User: Two sequences to start. The target is the repressor LexA from a Chlamydiia bacterium, possibly one domain of it: MHGLTQKQRTLLDFIKQCDAMPSYRTIQRKFAYASVSTVAGHIAALKKKGYLPLPKTEDGACSVPIIGVFAEGKPLELNVRSTSVVWTAKRRETLYALHVQSAQEHILEGDILVIATSTEPCDQMLCLVEIDGNAHLRRTALEGPYIRLVALSGEEQIVAKDDIIIRAHILEIIRRL
The binder is a 63-residue minibinder, and this starting design is the first baseline: MLRIVAIIENERERRTVIFTVPDEDGEGFSQERIEYYEDLNLEIIPNLYAGYSVLEFTSEVLN

The predicted pose of the binder on its target:
């Protein structure tokens, strides 16, 4: 088990023996970890190194959870609902979805944004960005110590790299009529 | 309602992230359901808030 700590290797072996993925609280209690966030860190490391999820014999349907509400110029509202999912083509990236409350131009209230988390600028895709705690949709391009932002309206803005956080790339916009 | 509160930090700031889960079917929140949503949020946070560490993570059922 290349690159794993002893604790991570022990955890992986335990997971392999379970019929289904145990909850992080179950893992915390089983191994006496101080916090559930420590368990989450170990699980993230296993996923990053390719040990999780465990291999399956079948590609399942790709459902993407709606984890919140996007409104241009307002903080991202996070609400996780198990019954609010959207189906999309299977991808290797971990995907989430946002319900649109308000946006610009061709993106309407009721639309669903399918996102892949990323911190990388991209001038070919809309990015979910955070500026002063507020969410925006912009194409982004790195320009030295600055990032050039292009809104859906075509309006341009330049911000210092430290004043913006890129949260995700928008992969799809789904509209139900 | 289930309210999940995470305190996260990176080298520049400490933030509070709040997730809510409504009781959509009126069945309430068993411990198994609470743990399901806790796990989902513990996966979402490092993906959406890259570079942050989770300092505290709590959940509470509110009426």
Where on the target does it sit?

Advisor: Its long helix lies against the target's Y24, V36 and A40, a greasy patch edged by the positive R25, R29 and K47. The helix's far end reaches the target's I67, Y96, T117 and R167. The binder's second strand runs beside the target's L78 and V80, and binder R15 pairs with the target's E130. Every structure and every binding change we discuss is a computer prediction; no measurement has confirmed any of it.

User: Round 1 is F19→W + Y49→E. Would you call that a gain or a loss for binding?

Advisor: F19, in strand 2, packs on the target's L78 and V80. Y49, in the loop after the helix, packs on the target's R167. The pair is seemingly a loss, by prediction, so the baseline stays. The model finds no trustworthy pose, leaving no new contacts to read. Tryptophan may be too bulky beside L78 and V80, but the two edits can't be separated.

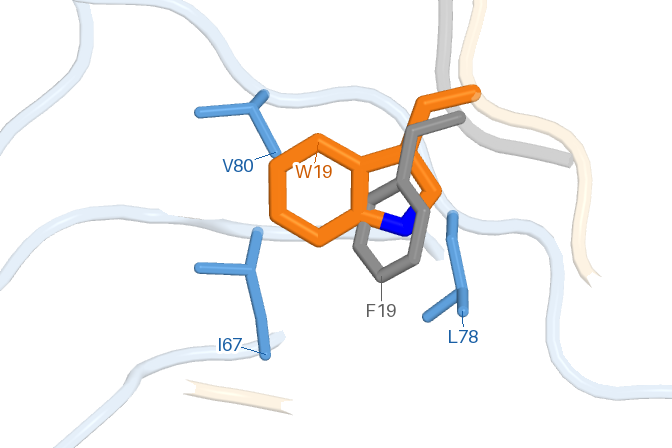
F19→W near the target's I67, L78 and V80, with the old side chain gray, the new one orange and target residues blue, laid onto the earlier pose. Dashes in these pictures mark polar contacts in a single prediction; the discussion ignores those that don't recur across predictions.

User: Round 2 is L42→Y. Does it make a better or a worse binder?

Advisor: L42 sits mid-helix, packed on the target's Y24, V36 and A40. Neither, the prediction says: binding stays comparable, and the baseline is unchanged. Y42 keeps all three contacts and adds the target's S37, while E35 loses its salt bridge with the target's R29 and V54 its contact with S37. Those shifts may offset one another.

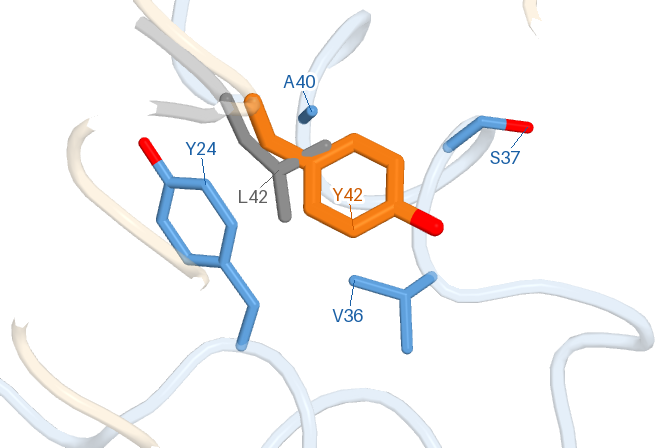
L42→Y beside the target's Y24, V36, S37 and A40.

User: Round 3 is L48→R + A50→T + F57→M. True or false: binding changes very little?

Advisor: L48, near the helix's end, packs on the target's R167, and its backbone hydrogen-bonds there too. A50 only grazes the target's T119, and F57, in strand 3, packs on the target's V36. False; binding is predicted to deteriorate badly, and the baseline stays. No reliable pose emerges. An arginine facing the target's R167 probably brings repulsion, though any of the three edits could contribute.

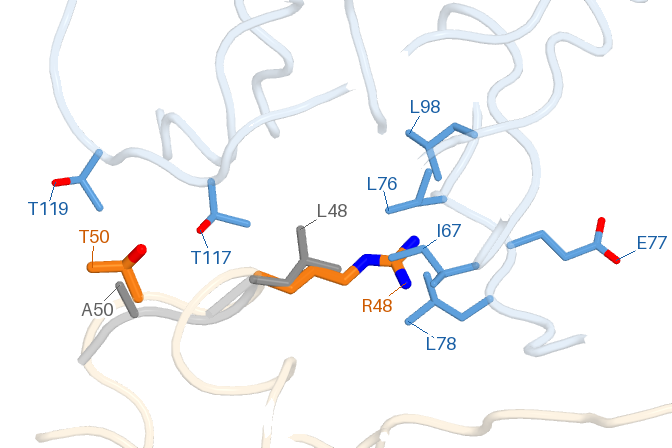
L48→R and A50→T near the target's I67, L76, E77, L78, L98, T117 and T119, laid onto the earlier pose.

User: Round 4 is E35→A. Is it a downgrade from the baseline?

Advisor: E35, early in the helix, hydrogen-bonds to the target's S23, packs on S23 and R25, and forms a salt bridge with R29. No, essentially a lateral move, as predicted, and the baseline stays. A35 merely brushes S23. Losing that much at no visible cost suggests these polar contacts, probably exposed to water, contribute little.

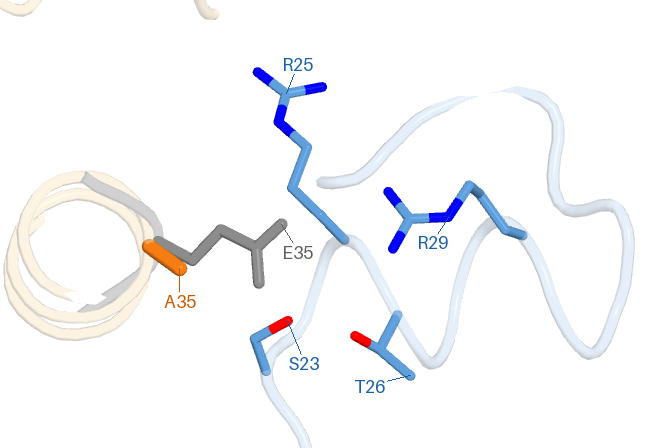
E35→A near the target's S23, R25, T26 and R29.

User: Round 5 is R33→W. True or false: it outperforms the baseline?

Advisor: R33, at the start of the helix, has only a faint contact with the target's S82. False; it is predicted to underperform, and the baseline holds. The model can't place the variant confidently, and so slight an old contact doesn't explain the loss.

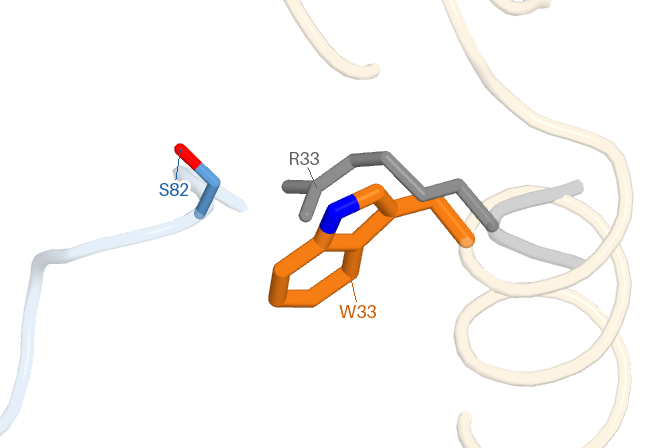
R33→W near the target's S82.

User: Round 6 is F19→L + P46→R. Gain or loss?

Advisor: F19 packs on the target's L78 and V80; P46, late in the helix, has no steady contact. Seemingly a gain, and a large one, by prediction. Both edits carry forward into a new baseline. L19 keeps L78 but not V80, and R46 packs on the target's A40. Elsewhere, E24 gains a hydrogen bond to the backbone of the target's S82, and E43 swaps its salt bridge with K47 for contact with Y24. Swapping a proline out of a helix may help, but neither edit can be credited alone.

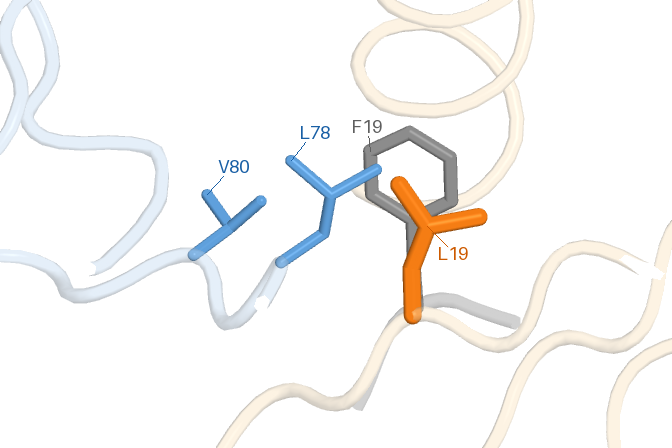
F19→L beside the target's L78 and V80.

User: Round 7 is E35→A + Y37→R + L42→F. Better or worse?

Advisor: In the new baseline E35 still holds the target's S23 and R29, Y37 packs on V80, and L42 covers Y24, V36 and A40. It makes a worse binder, the model predicts, so the baseline stays. R37 turns to the target's S82, A35 and F42 touch nothing steadily, and R46 lets go of A40. The emptied greasy patch is a likely cause, but three edits are tangled together.

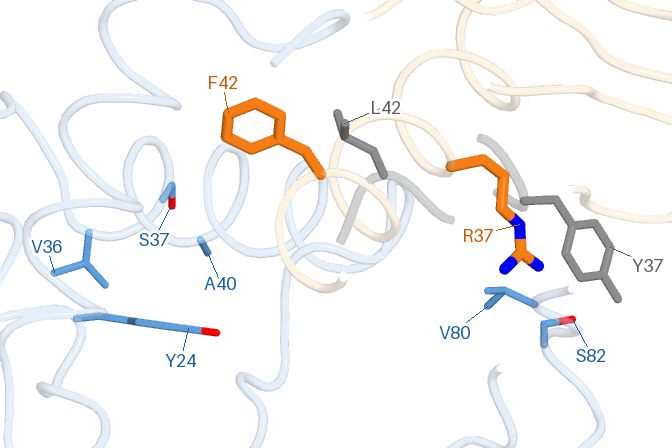
Y37→R and L42→F near the target's Y24, V36, S37, A40, V80 and S82.

User: Round 8 is L48→K + Y49→S. True or false: little changes?

Advisor: L48 now packs on the target's L78 and R167, with its backbone hydrogen bond to R167 intact, and Y49 packs on R167. False; binding is predicted to deteriorate severely. The baseline is kept, and no dependable pose appears. Lysine puts a positive charge near R167 and serine removes an aromatic ring; either might hurt.

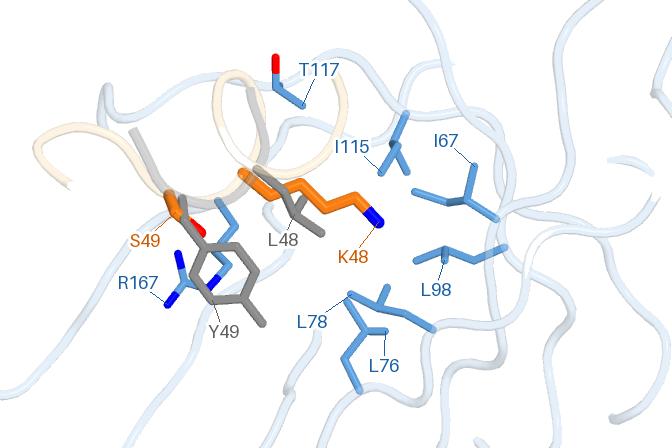
L48→K and Y49→S near the target's I67, L76, L78, L98, I115, T117 and R167, laid onto the earlier pose.

User: Round 9 is E24→H + E43→V. A downgrade?

Advisor: E24, in the loop after strand 2, forms a salt bridge with the target's R81, packs on it, and hydrogen-bonds to S82's side chain and backbone. E43, in the helix, packs on and hydrogen-bonds to the target's Y24. Yes, a steep downgrade by prediction, and the baseline stands. The pose is unreliable. Both edits remove a negative charge, which may matter most opposite R81, but their shares are unknown.

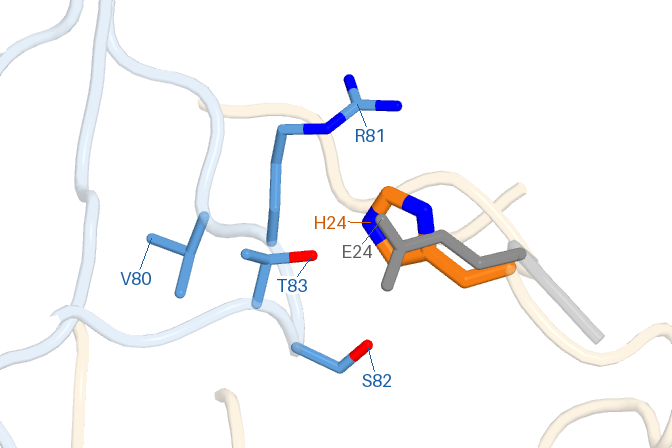
E24→H near the target's V80, R81, S82 and T83, laid onto the earlier pose.

User: Round 10 is E24→Q alone. True or false: it beats the baseline?

Advisor: E24 has the same contacts with R81 and S82 as before. False; it is expected to underperform, so the baseline remains. Q24 still packs on R81 but loses the salt bridge and both hydrogen bonds to S82. Glutamine is close to glutamate in size, so the missing charge is the likely reason.

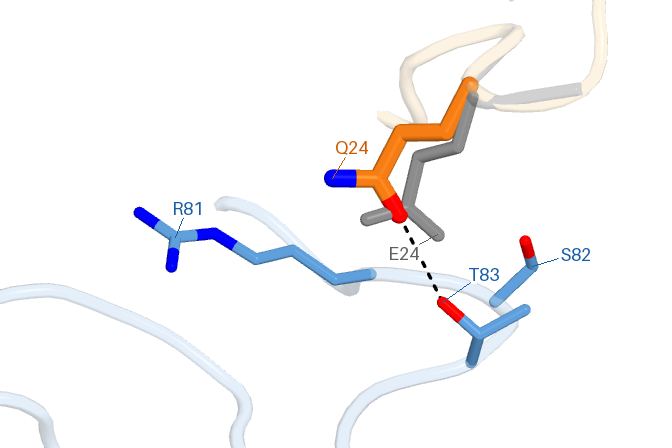
E24→Q near the target's R81, S82 and T83.

User: Round 11 is D39→A + I44→V. Gain or loss?

Advisor: D39, in the helix, packs on the target's S23 and Y24 and hydrogen-bonds to Y24's backbone. I44, one turn or so further on, packs on I67 and Y96. Seemingly a loss, on the prediction, and the baseline stays. V44 keeps both its contacts, A39 keeps none, and the whole pose shifts. Losing D39's polar group is a plausible cause, not an isolated one.

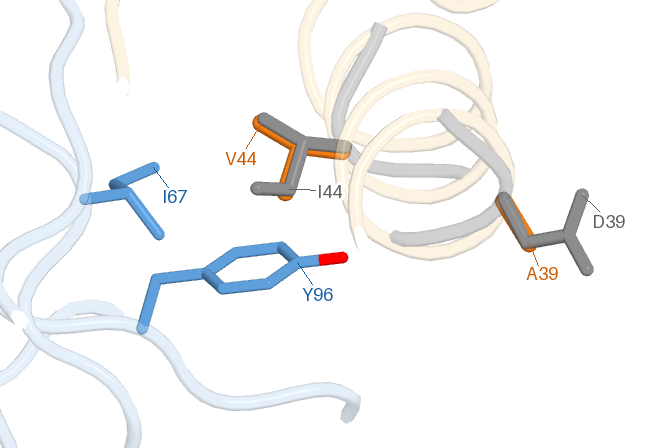
D39→A and I44→V, with the target's I67 and Y96 drawn and the old binder laid onto the new pose.

User: Round 12 is D25→K + S30→G + L42→W. Better or worse?

Advisor: D25 and S30, both in loops, have no steady contact; L42 packs on the target's Y24, V36 and A40. A better binder, the model predicts, and all three edits join the baseline. K25 and G30 still touch nothing steadily, while W42 keeps L42's contacts and adds S37. A larger aromatic surface may suit this patch, though the loop edits could also have a part.

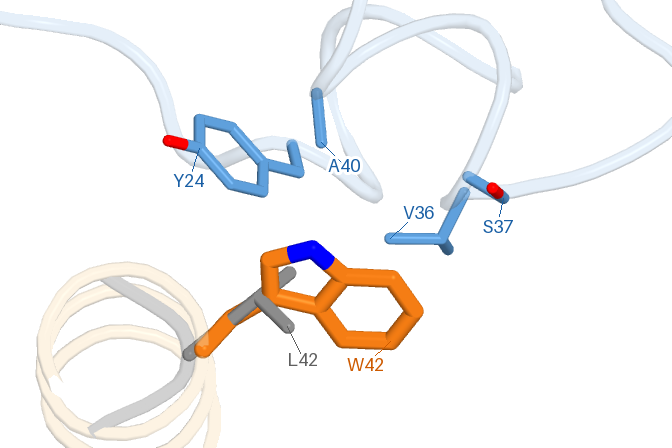
L42→W beside the target's Y24, V36, S37 and A40.

User: Round 13 is N41→G. True or false: very little changes?

Advisor: N41, in the helix, barely meets the target's V80. False; binding is predicted to improve greatly, and G41 enters the baseline. G41 itself touches nothing. Around it, L19 regains V80, T20 hydrogen-bonds to L78's backbone, and E43 trades Y24 for Y96. Those neighbors may account for the gain, but the contacts don't show why glycine brings it about.

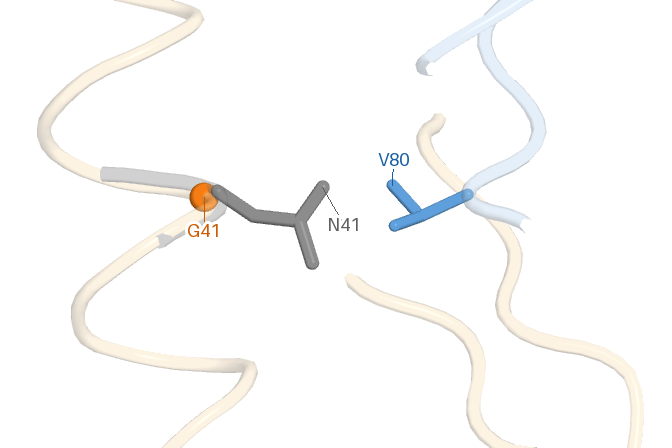
N41→G near the target's V80.

User: Round 14 is E35→Q + E43→V. A downgrade?

Advisor: E35 hydrogen-bonds to the target's S23 and packs on R25. E43 now has a salt bridge with K47 and both packs on and hydrogen-bonds to Y96. Yes, a severe downgrade is predicted, and the baseline stays. No firm pose results. Valine can offer neither charge to K47 nor a hydrogen bond to Y96, a likely weakness, but the edits came as a pair.

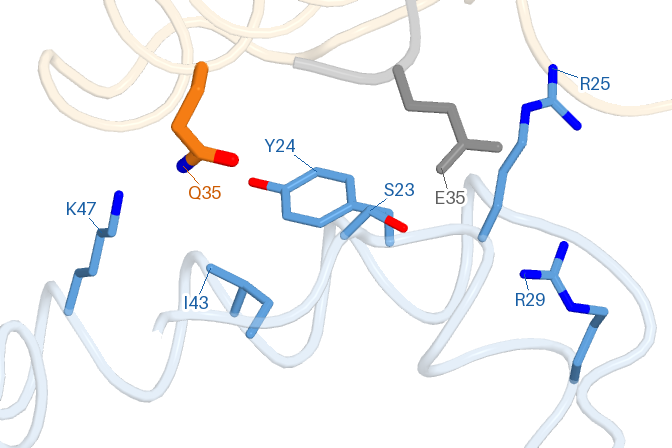
E35→Q near the target's S23, Y24, R25, R29, I43 and K47, laid onto the earlier pose.

User: Round 15 is L19→Y + D39→Y. True or false: it outperforms the baseline?

Advisor: L19 packs on the target's L78 and V80; D39 holds S23 and Y24. False; it is predicted to fall far short, and the baseline is kept. Y19 retains both contacts, but Y39 has none, the pose shifts, and E24 loses its salt bridge with R81. The lost aspartate is one plausible cause; the bulkier residue at 19 is another.

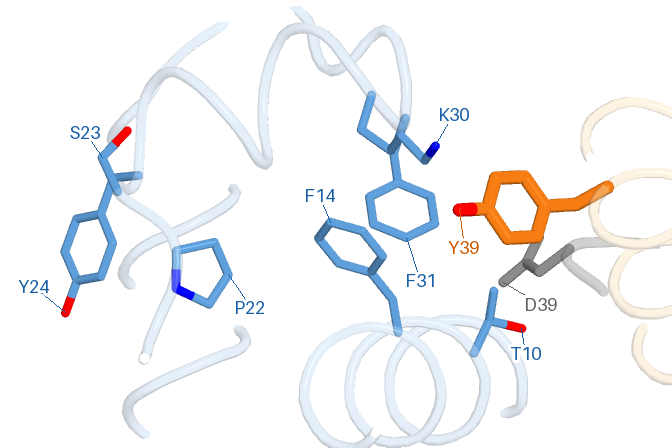
D39→Y near the target's T10, F14, P22, S23, Y24, K30 and F31.

User: Round 16 is L19→E + E35→H. Gain or loss?

Advisor: L19 still packs on L78 and V80, and E35 still hydrogen-bonds to S23 and packs on R25. Seemingly a loss, and a big one, by prediction; the baseline stands. E19 keeps only V80, H35 keeps only R25, and T20 loses hydrogen bonds with L78. A charged side chain probably suits the greasy L78 and V80 poorly, though H35 may add to the damage.

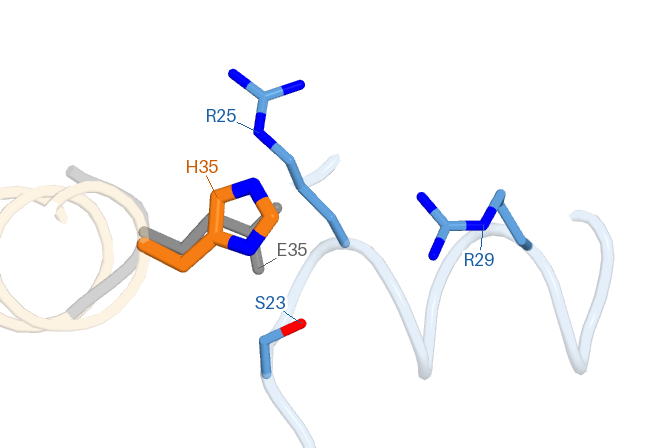
E35→H near the target's S23, R25 and R29.

User: Round 17 is V17→I. Better or worse?

Advisor: V17, in strand 2, has a marginal contact with the target's L78. Neither; the two are predicted to be comparable, and the baseline doesn't change. I17 has the same marginal contact, so the slightly larger greasy side chain seems to gain nothing there.

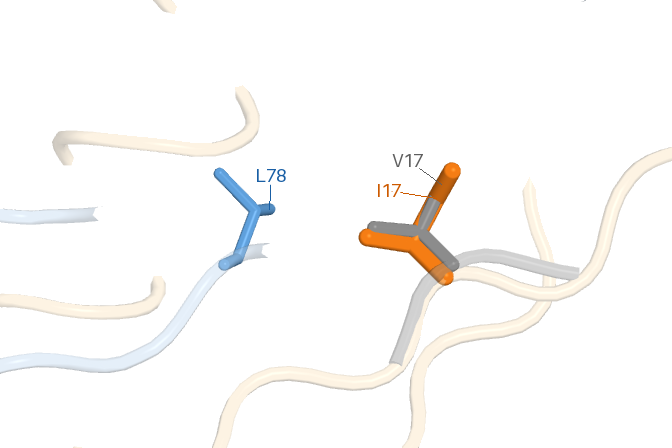
V17→I near the target's L78.

User: Round 18 is E13→M + D39→W + N47→W. True or false: little changes?

Advisor: E13, in strand 2, has no steady contact. D39 holds S23 and Y24, and N47, late in the helix, hydrogen-bonds to the target's Y96 and packs on T117. False; binding is predicted to deteriorate heavily, so the baseline stays. The model settles on no credible pose. Two bulky tryptophans replace small polar residues in contact with the target, a probable problem, but no single edit can be blamed.

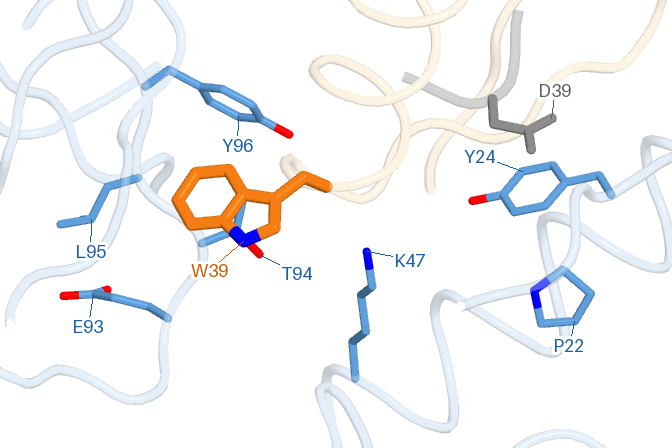
D39→W near the target's P22, Y24, K47, E93, T94, L95 and Y96, laid onto the earlier pose.

User: Round 19 is Y49→F. A downgrade?

Advisor: Y49 packs on the target's R167. No, essentially a lateral move, the prediction says, and the baseline stays. F49 packs on R167 just the same, so the ring seems to matter more than tyrosine's hydroxyl.

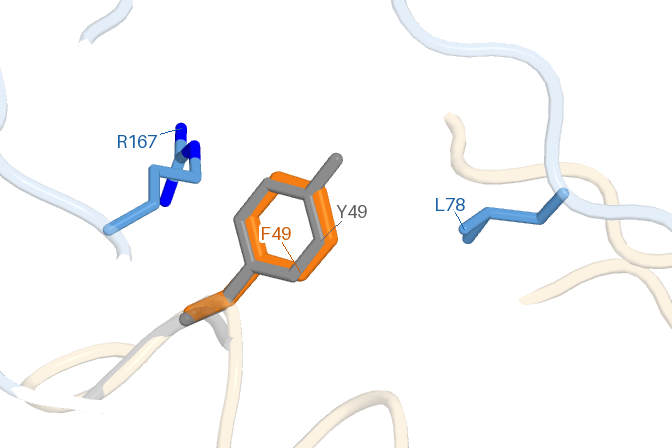
Y49→F near the target's L78 and R167.

User: So which design ends up best?

Advisor: The round 13 baseline, carrying F19→L, D25→K, S30→G, N41→G, L42→W and P46→R. It is predicted to bind far better than the starting design: MLRIVAIIENERERRTVILTVPDEKGEGFGQERIEYYEDLGWEIIRNLYAGYSVLEFTSEVLN

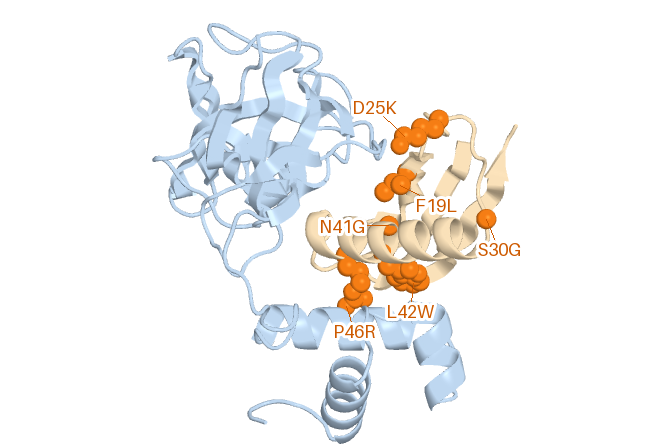
The whole final complex, with the target pale blue, the binder pale orange and the side chains that differ from the start as orange spheres.

User: What does this target want from a binder?

Advisor: The predictions favor a greasy side chain of moderate size at 19, against the target's L78 and V80. Leucine sits in the best design, while tryptophan, tyrosine and glutamate all appear in losing combinations. At 42, facing Y24, V36, S37 and A40, they favor a broad aromatic: tryptophan came with a gain, tyrosine alone tied leucine, and phenylalanine lost its contacts in a mixed edit.

Negative charge belongs at 24, opposite R81; that is the best-isolated lesson, since glutamine alone did worse. Glutamate at 43, near K47 and Y96, and aspartate at 39, by S23 and Y24, also look worth keeping, though each was only replaced alongside other edits. Position 35 is more forgiving, as alanine alone tied there.

At the helix's far end, keep leucine at 48 and avoid positive charge near R167, with the caution that both such edits had company. An aromatic at 49 serves, with or without the hydroxyl. N47 is best left alone until tested by itself. Glycine at 41 is favored for reasons the contacts leave open. R15 and E38, which pair with the target's E130 and R25, were never varied, so their importance remains a guess.